# Tuning a minibinder against RaiA

The target is the bacterial ribosome-associated translation inhibitor RaiA.

Target sequence: MRTQITAVHFNATDTLKDFAETEVQRLLKFADDILHCEIEFTFNKQDKKTNIHISVDGTVLNASAISDDFRKSTVLAVDKLEVQVKKYKEKTHAKH

Starting binder: SRYMKLKKAAQKVLNMVLDLEMGKYRKKLIKILRKGLKKGPEKEIEKALKKAAKKLKKAAKKQPEENKLYIKSMIDIIEDA

All structures and binding outcomes here are computer predictions, not measurements.

## Around the target loop from His9 to Thr13

E66S+N67Q appears detrimental to predicted binding relative to the start. In binder helix 4, Glu66 and Asn67 hydrogen-bond to the backbone of target Phe10 and Asn11, respectively. The variant has no reliable pose, so disruption of those bonds is only a guess.

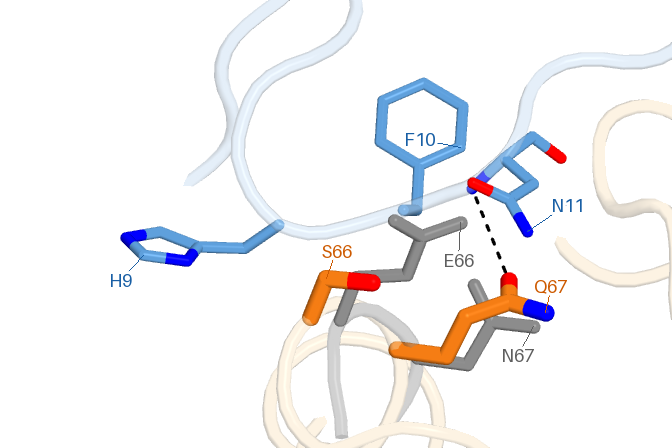
E66S+N67Q beside target His9, Phe10 and Asn11, with old side chains gray, new ones orange and target residues blue. In every panel, a dashed line is a polar contact in that particular model; some don't hold up in repeat predictions, and the text doesn't count them.

Variant D19I has sharply decreased predicted affinity relative to the start. Binder Asp19, in helix 1, forms salt bridges with target Lys48 and Arg71 and a backbone hydrogen bond with Thr13. The variant cannot be placed confidently, but isoleucine has no charge to offer those basic partners, a likely cost.

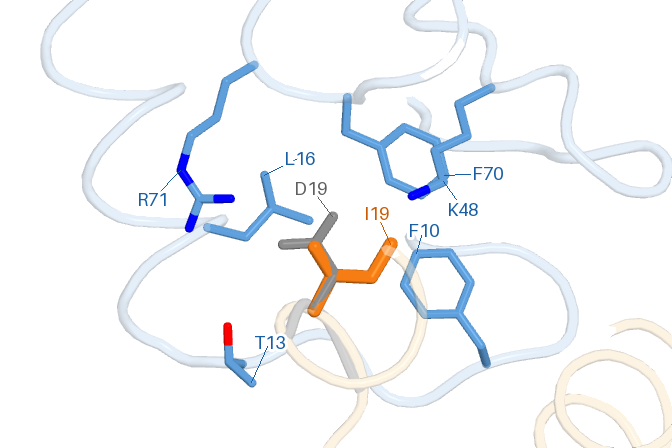
D19I overlaid on the earlier pose, near target Thr13, Lys48 and Arg71.

With M16Y+L20Q+S73W, predicted binding weakens. Binder loop residue Leu20 rests against target Phe10, while binder Met16 and Ser73 only graze the target. Glutamine may cover the ring poorly, or the new aromatics may crowd the interface, but there is no dependable pose to consult.

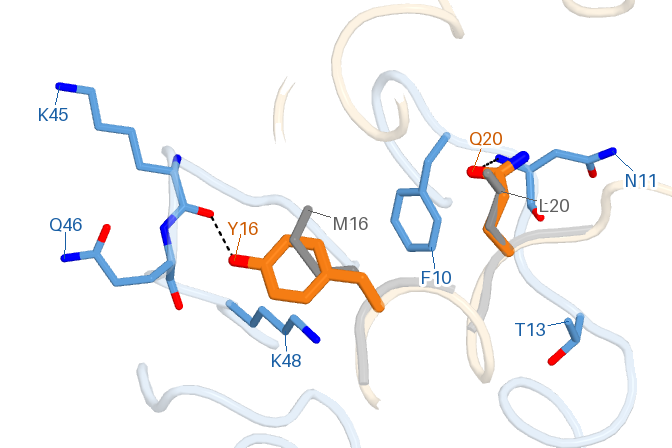
M16Y+L20Q near target Phe10, Lys45 and Lys48.

Swapping in D19E+E21V is expected to leave a weaker binder. Binder Glu21, in the loop, shares a backbone hydrogen bond with target Asn11, which valine could also make. Glu19 keeps the charge but may be too long, though paired mutations and an uncertain pose leave that unproven.

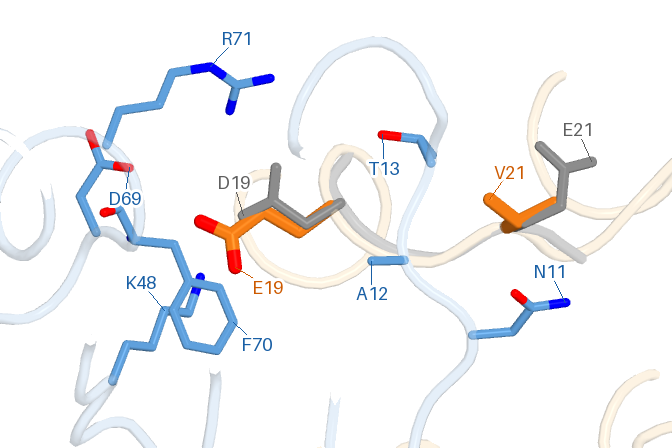
D19E+E21V overlaid on the earlier pose, near target Asn11, Lys48 and Arg71.

Modelled binding after E66R+N67H is much weaker. Both binder residues that hold the backbone of target Phe10 and Asn11 become bulkier, and no trustworthy pose emerges. Neither mutation can be blamed alone, and the start remains the best design so far.

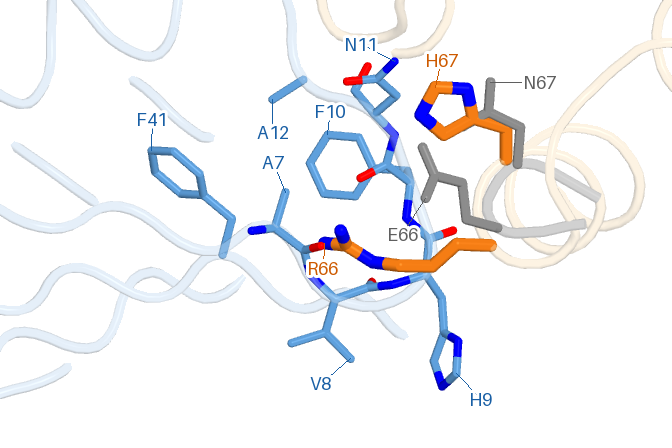
E66R+N67H overlaid on the earlier pose, near target His9, Phe10 and Asn11.

E21H appears inconsequential for predicted binding and is not kept. Histidine preserves the backbone bond to target Asn11, although it and binder Arg26 lose their contact with target Thr13. A bond made through the main chain plausibly explains the tolerance.

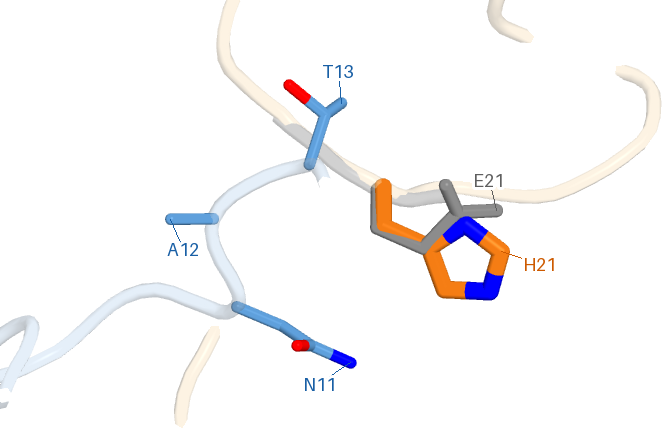
E21H beside target Asn11, Ala12 and Thr13.

Variant M16R+D19L shows greatly decreased computed affinity relative to the start. Binder Met16 lies near target Lys45 and Lys48, so arginine brings positive charge toward them just as Asp19's negative charge disappears. That looks electrostatically unfavorable, although the new geometry is unresolved.

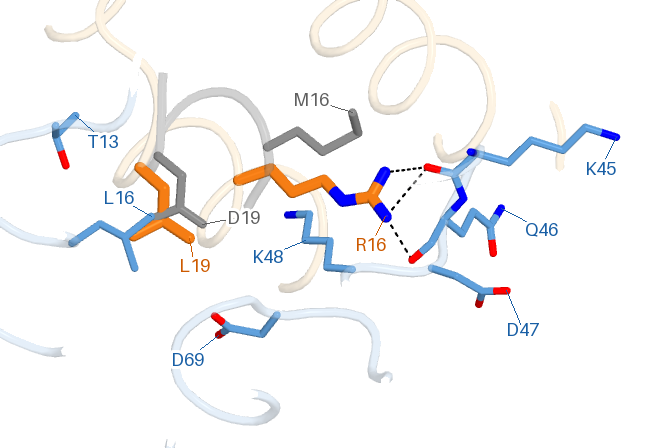
M16R+D19L near target Thr13, Lys45 and Lys48.

With D19H, modelled binding weakens. Histidine is polar but cannot reproduce binder Asp19's salt bridges to target Lys48 and Arg71. No firm pose is available, yet those bridges seem to outweigh any repulsion between the aspartate and nearby target Asp69.

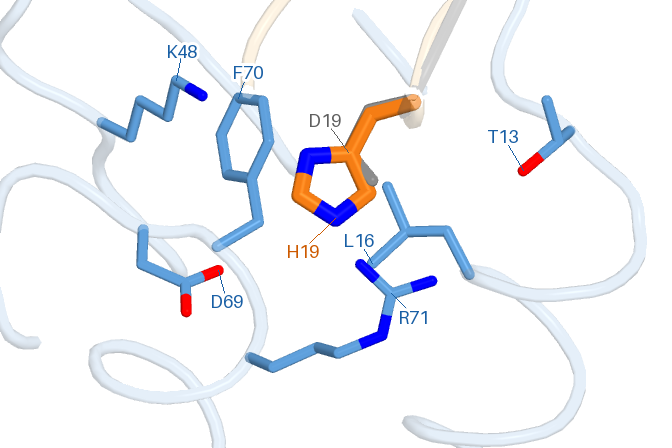
D19H overlaid on the earlier pose, near target Lys48, Asp69 and Arg71.

Swapping in K12G+E66R+Y70T is predicted to leave an about equally good binder, and is not carried forward. Binder Gly12, like the lysine, only brushes target Gln46. Binder Arg66 keeps the backbone bond to target Phe10 and adds a hydrogen bond to Asn11. Binder Thr70 retains tyrosine's contacts with target Phe10 and Phe43 and bonds to the His9 backbone. Since arginine fits here, suspicion for the earlier E66R+N67H result shifts toward His67.

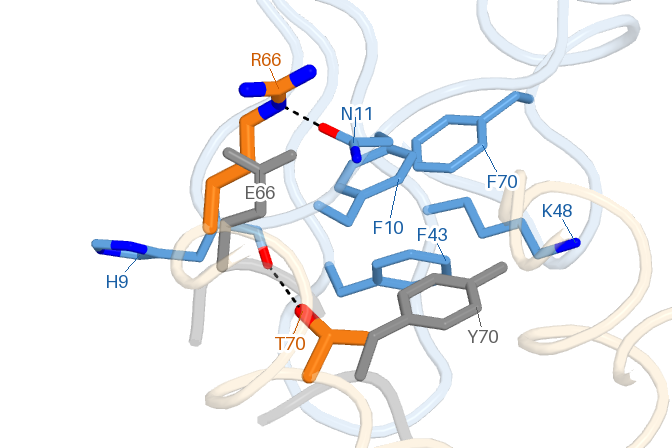
E66R+Y70T near target His9, Phe10, Asn11 and Phe43.

Predicted binding after D19Q+L20T+E21L is far weaker than the start's. The binder gives up both the charge facing target Lys48 and Arg71 and the leucine against target Phe10. Either could matter, and no convincing pose is found.

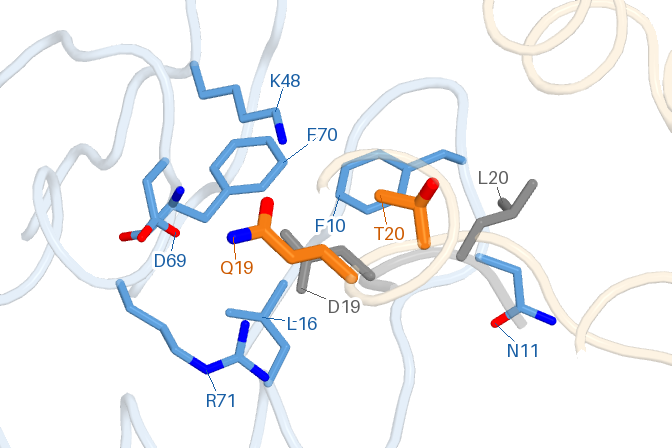
D19Q+L20T overlaid on the earlier pose, near target Phe10, Lys48 and Arg71.

## Helix 1 opposite target Gln46 and Asp68

K12V appears strongly beneficial to predicted binding and gives the best design so far. Binder Lys12 hardly reaches target Gln46, whereas valine sits against both Gln46 and Asp68. Binder Lys8 gains a salt bridge to target Asp68, and binder Ser73 meets target Phe43. The compact, branched side chain probably lets the helix seat more snugly, offering surface that glycine lacks.

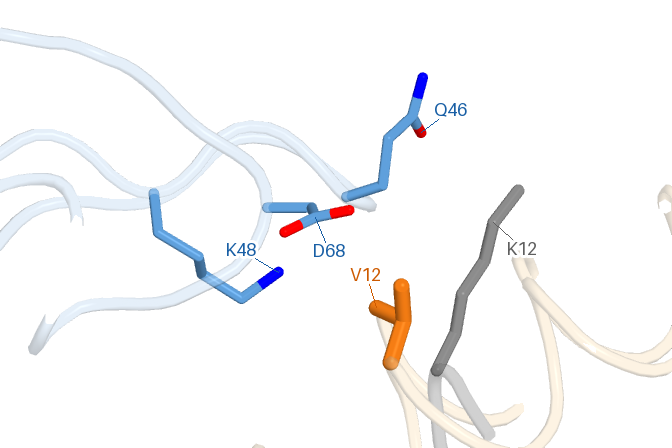
K12V beside target Gln46, Lys48 and Asp68.

## The binder loop and helix 4 around target Asn11

Variant L20P+E66N has sharply decreased predicted affinity relative to the K12V design. Proline removes the leucine contact with target Phe10 and restricts the binder backbone between two hydrogen-bonding residues, while Asn66 shortens a side chain beside target Asn11. Without a credible pose, their effects cannot be separated here.

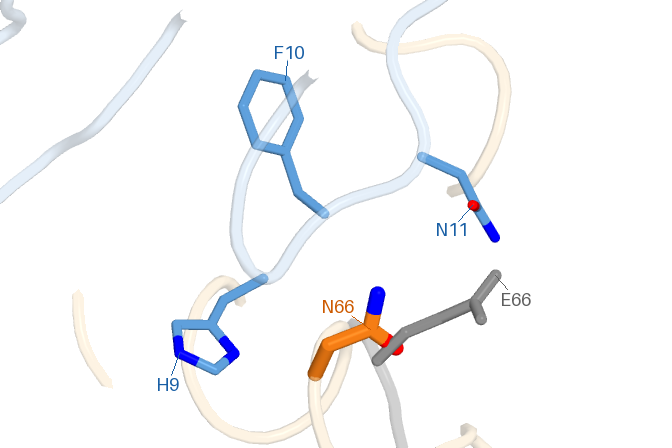
E66N overlaid on the earlier pose, near target His9, Phe10 and Asn11.

With N67Q, computed binding weakens greatly. Binder Gln67 still bonds to the backbone of target Asn11 and even adds contact with Phe10, but neighboring binder Glu66 loses its hydrogen bonds to both. Binder Lys8 also sits less closely against target Asp68. One extra methylene seems enough to upset the local fit.

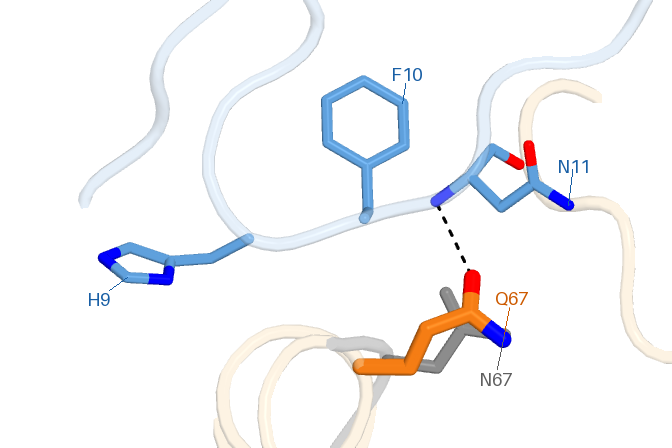
N67Q beside target His9, Phe10 and Asn11.

Swapping in L18E+E21V is expected to make a stronger binder, and both join K12V in the best design so far. Binder Val21 keeps the backbone bond to target Asn11 and picks up contact with Thr13, although binder Asn67 loses some contact with target Asn11. Binder position 18, in helix 1, only skims target Thr13 before and after, so the source of the gain is unclear.

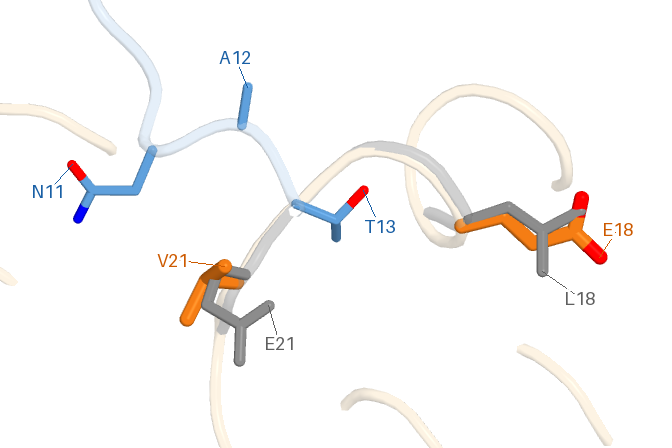
L18E+E21V near target Asn11, Ala12 and Thr13.

Predicted binding after V21E+Y25P+E66N is stronger, making this the best design so far. Binder Asn66 keeps the existing hydrogen bonds, adds another to the backbone of target Phe10, and nestles against His9 and Phe10. Binder Asn67 regains its close contact with target Asn11. The restored binder Glu21 matches valine's contacts, and position 25, in helix 2, has no lasting target contact either way. Asn66 is the most visible candidate, though not isolated, which suggests that Pro20 is the trouble in L20P+E66N.

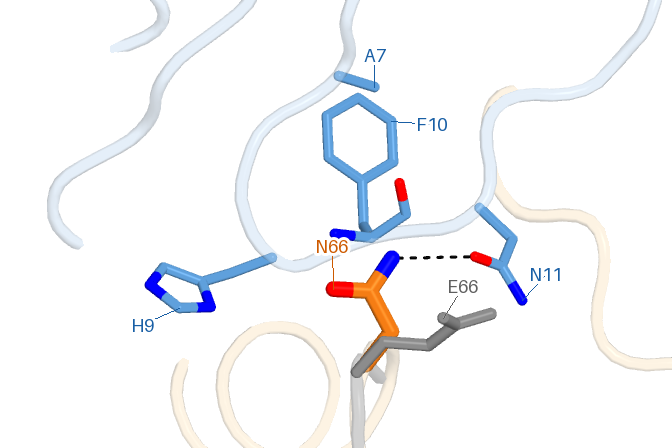
E66N beside target Ala7, His9, Phe10 and Asn11.

E21L+R26T+N67T appears highly detrimental to predicted binding, so it is dropped. Binder Arg26 only grazes target Thr13, and position 21 accepts histidine or valine in other designs. Branched Thr67 may fail to reproduce asparagine's fit against target Asn11, but the pose is too uncertain to confirm that.

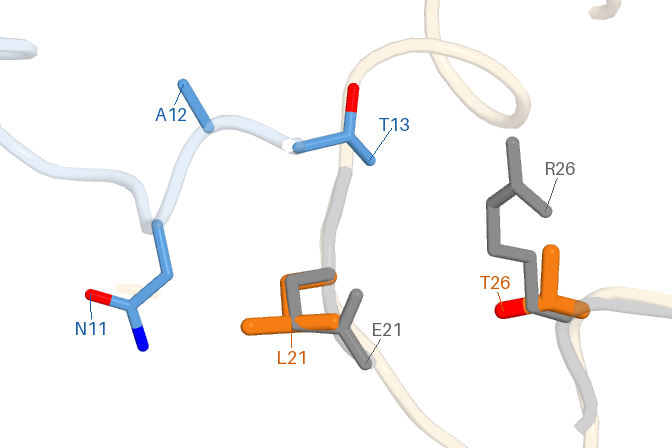
E21L+R26T near target Asn11, Ala12 and Thr13.

## Along helix 4 toward target Lys45

Variant N67S+I77V has greatly decreased modelled affinity relative to the best design so far. Binder Ser67 keeps the hydrogen bond to target Asn11 but no longer lies snugly against it. Binder Val77 reaches target Lys45 but loses Gln46, and binder Val12 loses target Asp68. Shortening both side chains probably loosens the interface.

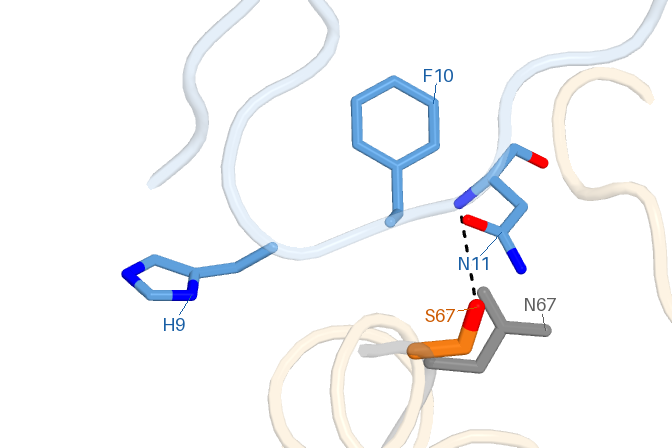
N67S beside target His9, Phe10 and Asn11.

With D80G, predicted binding holds roughly steady, and the mutation is not adopted. Binder Asp80 forms a salt bridge with target Lys45, while glycine makes no persistent contact. This bridge near the chain's end apparently contributes little, as is common for exposed ion pairs.

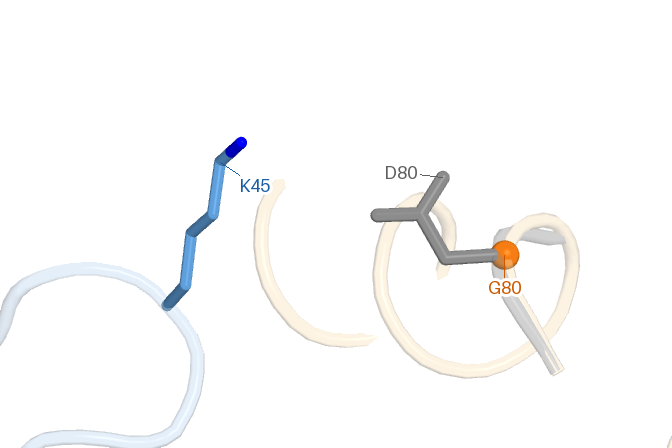
D80G beside target Lys45.

## The interface as a whole

The best design overall carries K12V+L18E+Y25P+E66N and is predicted to bind far better than the start, with a confidently modelled interface.

Final binder: SRYMKLKKAAQVVLNMVEDLEMGKPRKKLIKILRKGLKKGPEKEIEKALKKAAKKLKKAAKKQPENNKLYIKSMIDIIEDA

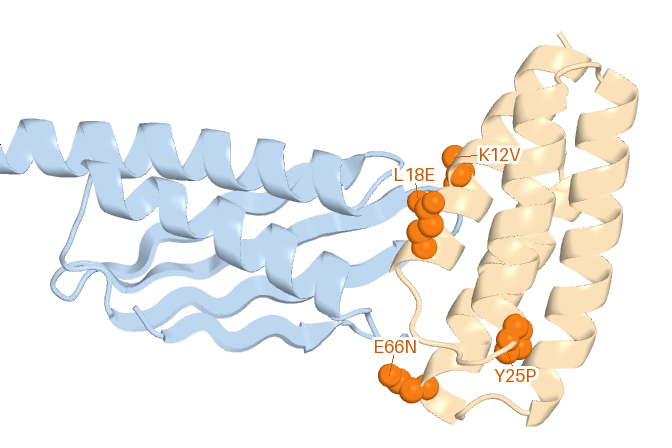
The final complex, with the target pale blue, the binder pale orange and side chains that differ from the start as orange spheres.

The predictions favor a binder that grips the backbone of the target's His9 to Thr13 loop. In binder helix 4, that means asparagine at 67, where every design with a substitution fares worse, even with glutamine alone. Position 66 is more permissive, with asparagine in the best design. Binder Leu20 and Tyr70 cover target Phe10, though threonine at 70 is tolerated in one combination.

In binder helix 1, they favor aspartate at 19, facing target Arg71, and a compact hydrophobic residue at 12 against target Gln46 and Asp68, with binder Lys8 supplying a salt bridge. Binder Ile77 is worth retaining for its reach to target Gln46. Positions 21 and 80 look flexible, while the individual contributions of binder Glu18 and Pro25 are unknown.

The predictions argue against replacing binder Asp19 or Asn67 and, less certainly because those mutations always come with others, against polar residues or proline at position 20.